Q: How does a small protein grip a site made of strands and a proline-rich loop, which presents both nonpolar surface and polar backbone? The target is an allene oxide cyclase barrel-like domain-containing protein, and the design is a 66-residue minibinder.

Target: MRPIRAASLGTATALAALLACAPAVSAAADTEPAPAKDHARVIVLTGRLAEQSRFPVNPGGAPAQGDRTVFRSILFDKDGQEVGETGGTCTTTRVTNGGAEECVVTYVLPGGQLAVQGMVFGHLVPGPPPSFDNAITGGTGKFDRARGSVHADTIGTGVRRFTIDLER

Starting binder: MEDEVAAEVKSKFTDEELKEELVALLKSKGVKGKEKHDVDDIINFLYNFFSMDELIKKLKEIAKKK

A: All structures and shifts in binding here are computed, not measured. Each candidate builds on the best design so far, and only improvements carry forward.

Q: If we introduce Y47E+S51N, should we expect the binder to improve?

A: No, expect a steep decline. Binder Tyr47 hydrogen-bonds through its backbone to target Gln52, while binder Ser51 rests on target Ser53 and bonds to the backbone of target Arg54. The candidate cannot be placed reliably, so contacts cannot tell us which change hurts.

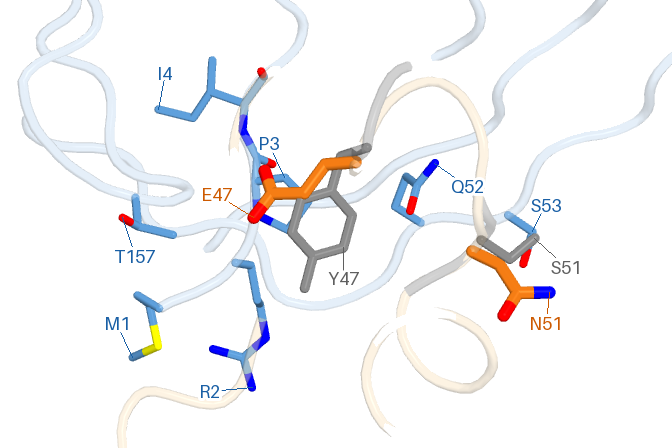
Y47E+S51N overlaid on the earlier pose, with old side chains gray, new ones orange and target residues, including Gln52 and Ser53, blue. Here and below, any dashes link polar atoms that lie close in one sampled model; some don't hold up in repeat predictions, and the text doesn't count them.

Q: What would you expect from K34A?

A: Stronger binding, probably, so it is kept. The binder's loop lysine has no steady contact, whereas alanine lies against target Pro126. The pose shifts, bringing binder Val31 onto that proline and binder Ile43 onto target Thr157. Removing a long, charged side chain may let the loop settle closer.

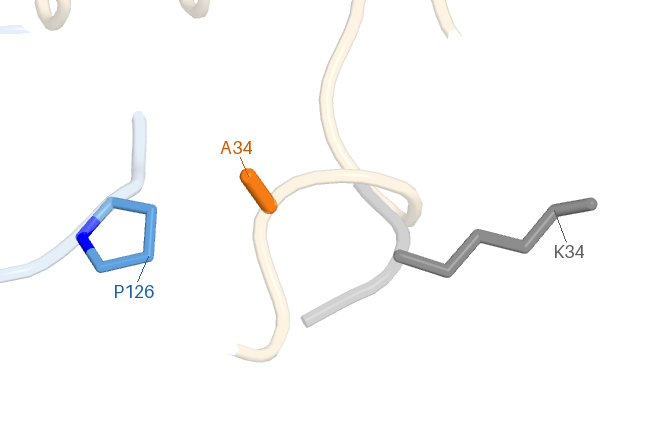
K34A beside target Pro126, with the old binder overlaid on the new pose.

Q: How does A6L+Y47F alter recognition of the target?

A: Predicted recognition improves, and both changes carry forward. In the binder's first helix, Leu6 reaches target Thr157 as alanine did not, although binder Ile43 leaves it. In the third helix, binder Phe47 keeps its packing on target Leu49 and backbone bond to target Gln52, but stops packing against the latter. Either change could be responsible.

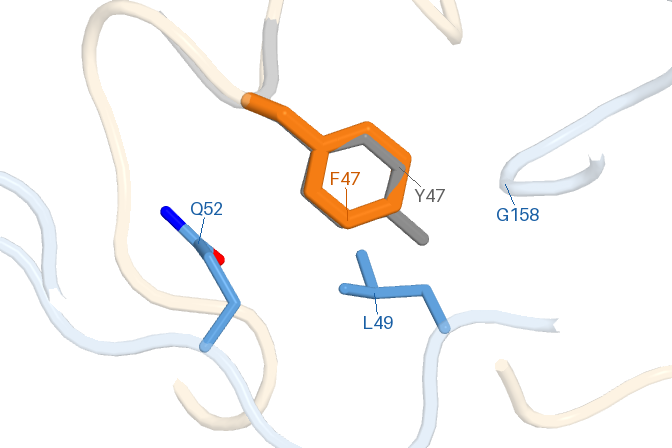
Y47F with target Leu49, Gln52 and Gly158.

Q: Is F47I expected to increase affinity?

A: No, a decrease is expected. Isoleucine retains the contacts with target Leu49 and Gln52, but binder Met52 loses one backbone hydrogen bond to that glutamine. An aromatic ring may support this region better than a branched side chain.

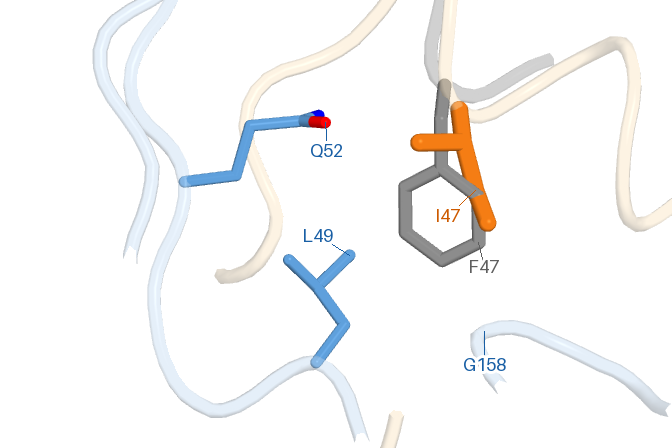
F47I with target Leu49, Gln52 and Gly158.

Q: Does I43P+F45I bind more tightly than the best design so far?

A: No, far less tightly in the prediction. In the binder's third helix, Ile43 only grazes target Thr157, while Phe45 covers target Leu124, Val125 and Pro126. No trustworthy pose emerges afterward. Proline may disrupt the helix, and isoleucine may cover too little of the target loop.

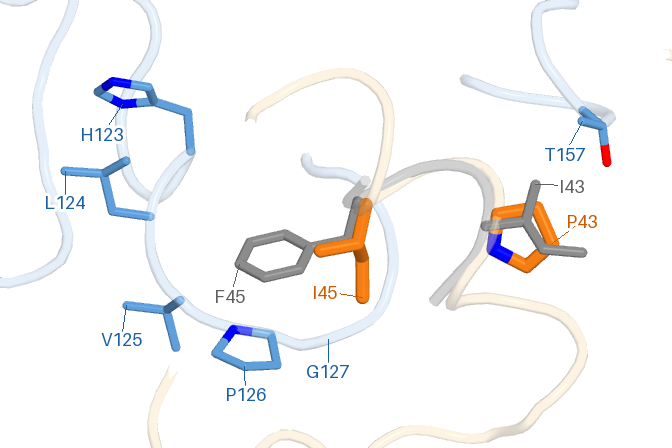
I43P+F45I overlaid on the earlier pose, near target Leu124, Pro126 and Thr157.

Q: Should we expect an improvement from F45I+M52Y?

A: No, expect a large decline. This replaces both the binder's Phe45 ring and its fourth-helix Met52, which lies against target Leu49 and Ala50. Tyrosine might fit poorly where flexible methionine sits, but the candidate's placement is too uncertain to tell.

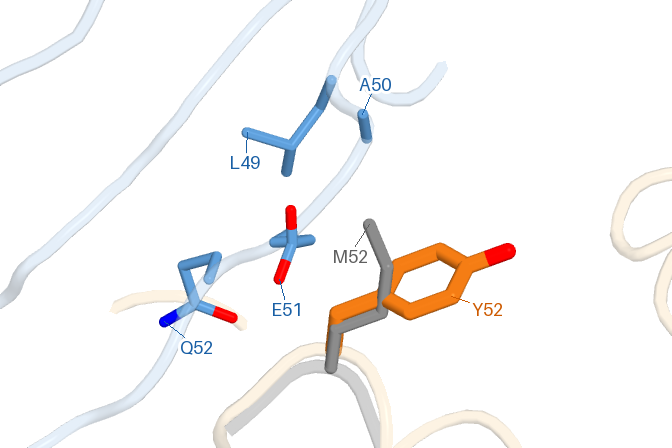
M52Y overlaid on the earlier pose, near target Leu49, Ala50 and Gln52.

Q: What should happen with N48Y+F49R?

A: Expect much weaker binding. In the binder's third helix, Asn48 bonds to the backbone of target His123, and Phe49 contacts target Pro63 and Leu124. Their replacements give up these contacts as the pose moves: tyrosine meets target Leu9 and Thr13, and arginine bonds to the backbone of target Val125 and Gly127. Binder Leu6 and Asp41 also lose their packing, and the new contacts apparently cannot compensate.

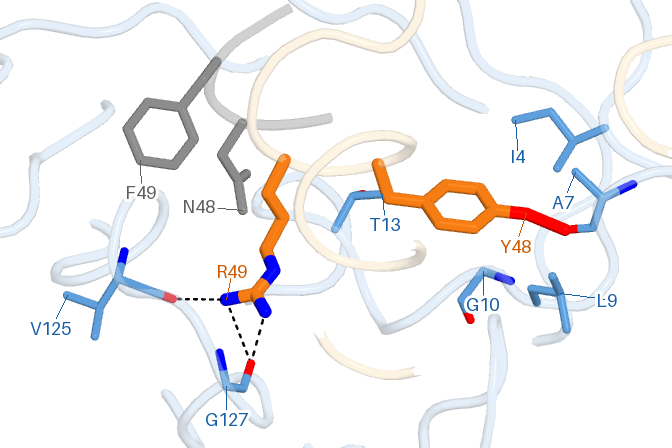
N48Y+F49R in the new pose, near target Leu9, Thr13, Val125 and Gly127.

Q: How does M1L affect recognition?

A: Predicted recognition is essentially unchanged, so methionine stays. The binder's first residue only brushes target Leu49 and Thr157, and leucine makes no lasting contact, so little seems to be at stake.

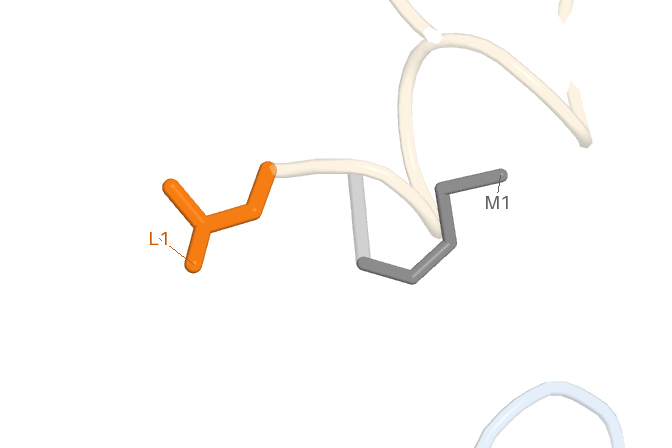
M1L in the new pose, with no target residue near enough to draw.

Q: Is F45N+M52V expected to raise affinity?

A: No, a drop is expected. Binder Asn45 touches target Pro126 and bonds to the backbone of target Gly127, but lacks the ring's reach to target Leu124 and Val125. Binder Val52 keeps target Leu49 while losing target Ala50 and the backbone bonds to target Gln52. Losses at either patch could matter.

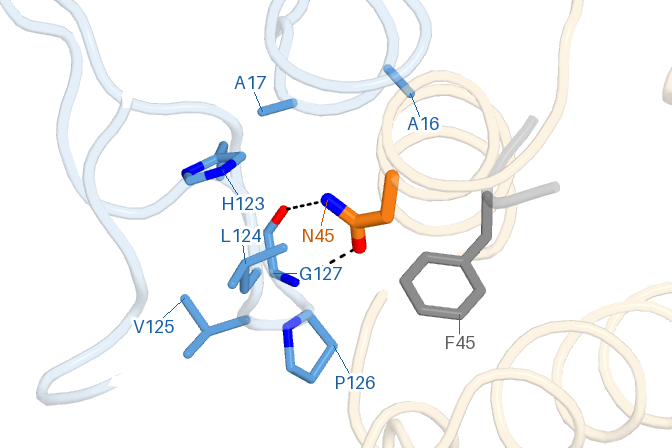
F45N with target Leu124, Val125, Pro126 and Gly127.

Q: Does L6S+K29S bind more tightly than the best design so far?

A: No, it is modelled as binding much less tightly. Binder Ser6 loses leucine's contact with target Thr157, while position 29, in the binder's second helix, only skims target Pro63 before and after. The pose shifts and binder Ile43 and Asn44 gain contact with that threonine, so contacts alone hardly explain so large a drop.

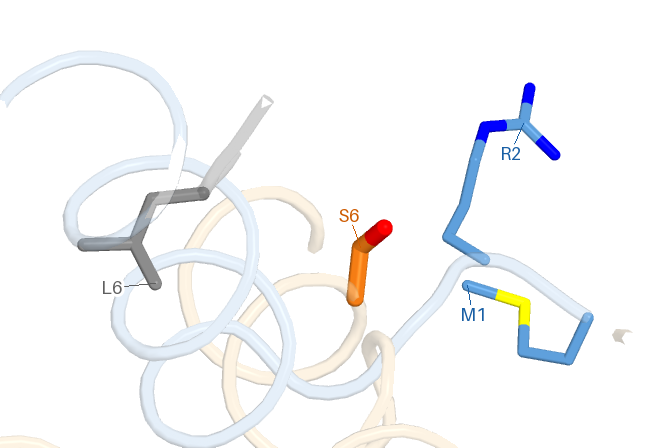
L6S in the new pose, near target Met1 and Arg2.

Q: If we introduce F50Q+M52D, should the binder improve?

A: No, expect a sharp decline. Binder Phe50, in a loop, and binder Met52 both bond through their backbones to target Gln52, and the candidate has no dependable pose. Putting a charge beside nonpolar target Leu49 and Ala50 is plausibly costly, though losing the ring may also count.

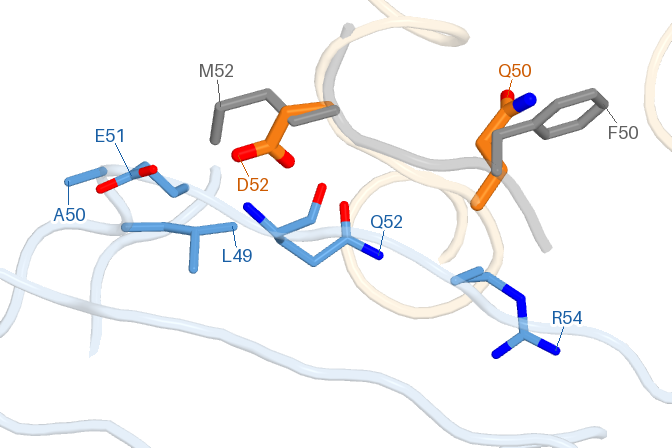
F50Q+M52D overlaid on the earlier pose, near target Leu49, Ala50 and Gln52.

Q: What would you expect if D41H were applied?

A: Expect roughly unchanged binding, so aspartate stays. Both residues, in the binder's third helix, rest on target Gly127 and Pro128. Histidine also reaches target Pro129, which shows that an extra contact need not bring a predicted gain.

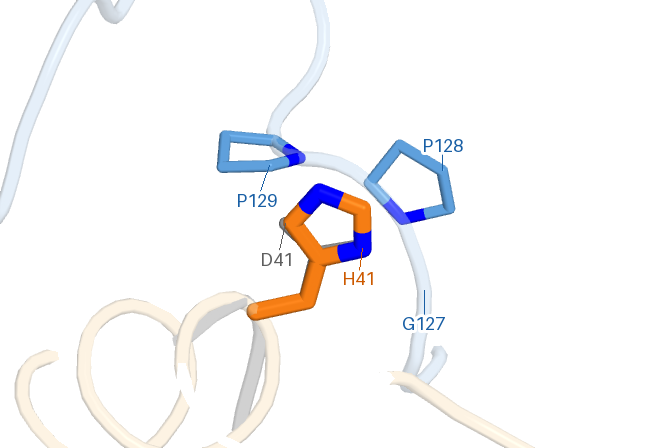
D41H with target Gly127, Pro128 and Pro129.

Q: How does F50Y+M52F alter recognition?

A: It worsens in the prediction. Binder Tyr50 preserves the backbone bond to target Gln52. Binder Phe52 lies against target Ala50 and Gln52, but loses target Leu49 and one hydrogen bond to the glutamine. That points toward binder position 52 without isolating it.

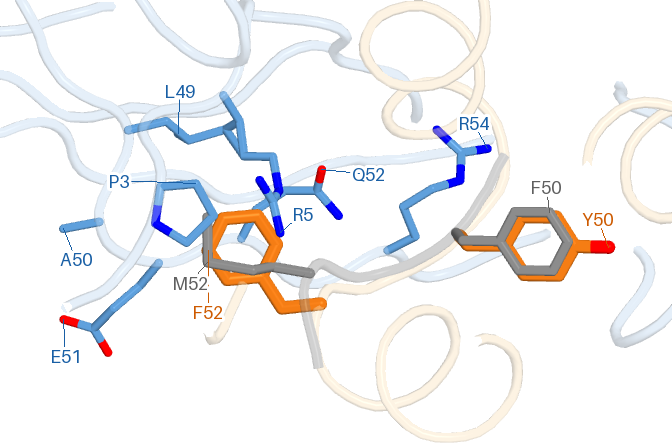
F50Y+M52F with target Leu49, Ala50, Gln52 and Arg54.

Q: Is H37D+D41W expected to increase affinity?

A: No, a decrease is expected. The binder's loop residue His37 lies on target Pro126 and Gly127 and bonds to the proline's backbone; aspartate offers only a bond to the glycine's backbone. Binder Trp41 trades target Gly127 for target Pro129 and Thr154, while binder Leu6 and Val31 lose their contacts. Thinner coverage of target Pro126 may contribute.

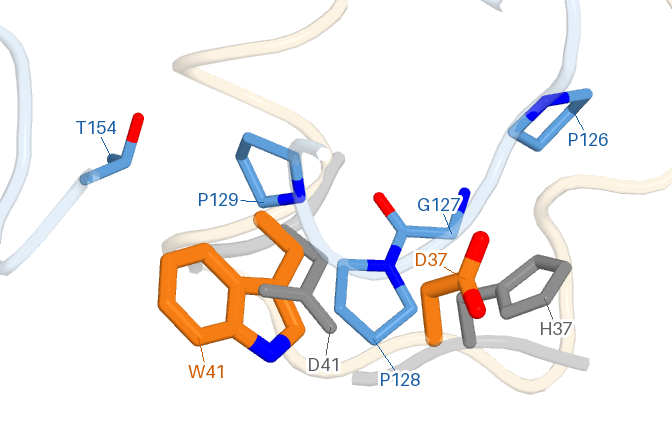
H37D+D41W with target Pro126 through Pro129 and Thr154.

Q: Does A34I+F45V bind more tightly than the best design so far?

A: No, it is predicted to bind far less tightly. Binder Ile34 touches target Pro126 as alanine does. Binder Val45 also retains that proline but lets go of target Leu124 and Val125, again suggesting that this loop suits a broad ring.

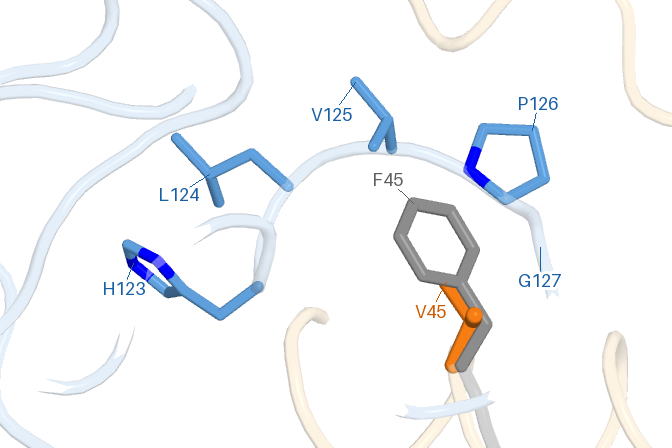
F45V with target Leu124, Val125 and Pro126.

Q: Should we expect E2F+F50Y to improve the binder?

A: Yes, improvement is expected, and both changes are kept. In the binder's first helix, Glu2 has no steady contact and Phe2 merely grazes target Thr157. Binder Tyr50 maintains the backbone bond to target Gln52, and binder Ile43 regains packing on the threonine. These small differences do not clearly explain the gain, and neither change can be credited alone.

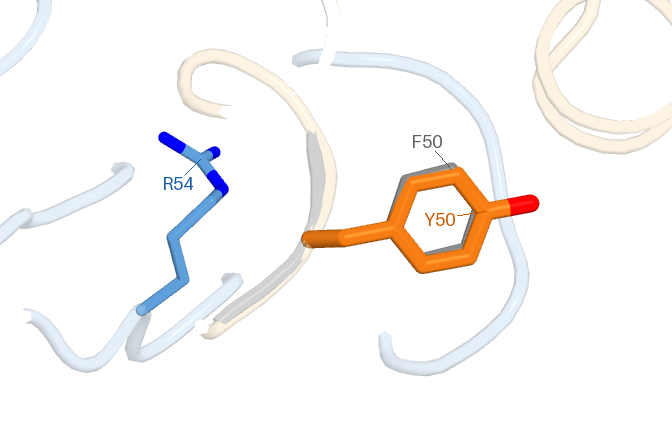
F50Y beside target Arg54.

Q: What would you expect from Y50S+M52V?

A: Much weaker binding is predicted. Binder Ser50 keeps its backbone bond to target Gln52. Binder Val52 touches target Leu49, Glu51 and Gln52 but lacks methionine's backbone bonds, and binder Ser51 loses its bond to target Arg54. The smaller side chains may leave this segment poorly aligned with the target strand.

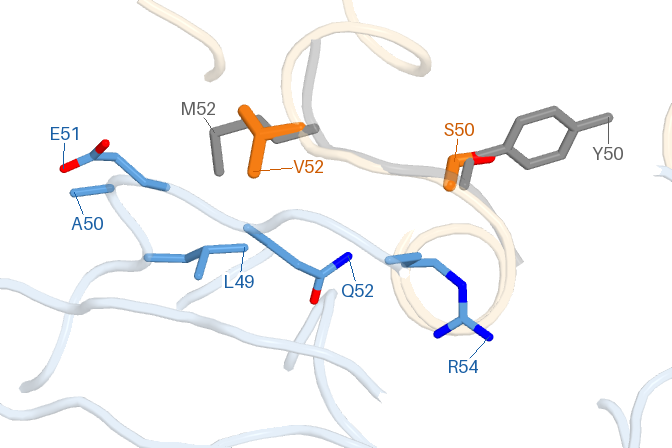
Y50S+M52V in the new pose, near target Leu49, Gln52 and Arg54.

Q: What does D41T+N48S do to recognition?

A: Predicted recognition worsens greatly. Binder Asp41 rests on target Gly127 and Pro128, and binder Asn48 links target Arg54 and His123 through hydrogen bonds. Serine may be too short for that bridge, but without a credible pose this remains a guess.

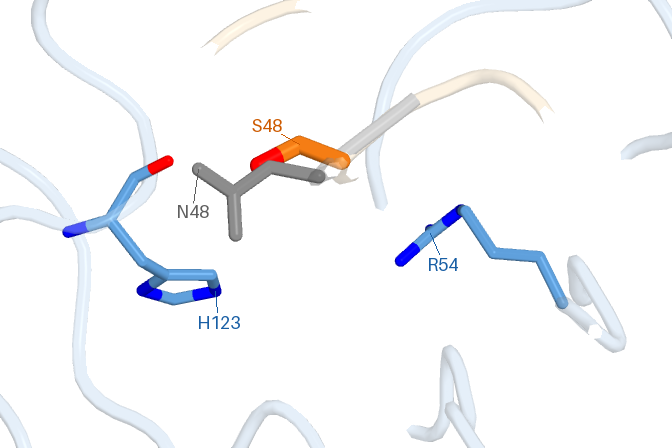
N48S overlaid on the earlier pose, near target Arg54 and His123.

Q: Does F49M bind more tightly than the best design so far?

A: No, about as tightly in the prediction, so phenylalanine stays. Binder Met49 contacts the same target residues, Pro63 and Leu124, suggesting that nonpolar bulk matters here more than aromaticity.

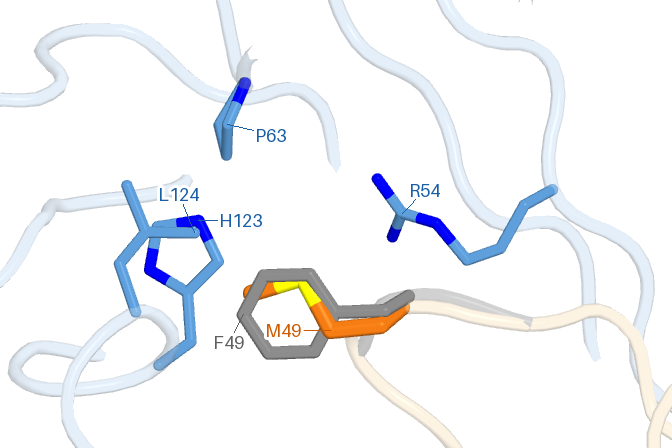
F49M in the new pose, near target Pro63 and Leu124.

Q: Which design comes out best overall?

A: The one carrying E2F+A6L+K34A+Y47F+F50Y, which is predicted to bind far better than the start, with a confidently modelled interface.

Its sequence: MFDEVLAEVKSKFTDEELKEELVALLKSKGVKGAEKHDVDDIINFLFNFYSMDELIKKLKEIAKKK

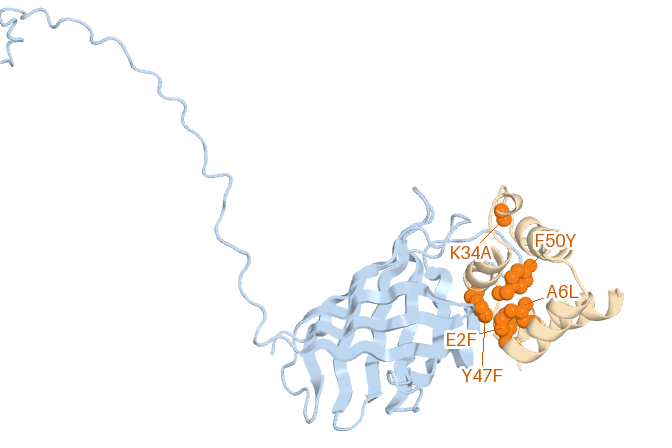
The final complex, with the target pale blue, the binder pale orange and side chains that differ from the start as orange spheres.

Q: What does this target want from a binder?

A: The predictions favor nonpolar cover combined with hydrogen bonds involving backbone. On the target loop around Pro126, they favor the binder's aromatic Phe45, small Ala34, Val31 and His37, with phenylalanine or methionine at binder position 49 against target Pro63 and Leu124. The binder's Asn44, Asn48 and Ser51 supply polar side chains that bond to target backbone.

Along the target strand around Gln52, they favor the binder's aromatic Phe47 and Tyr50 and flexible Met52. Near target Thr157, they favor the binder's nonpolar Leu6 and Ile43, and perhaps Phe2.

They disfavor shrinking binder position 45, replacing binder Asn48 or Met52, putting proline in the third helix, and bringing charges onto the nonpolar patches. Those warnings rest on paired changes, so each is less certain for any single residue.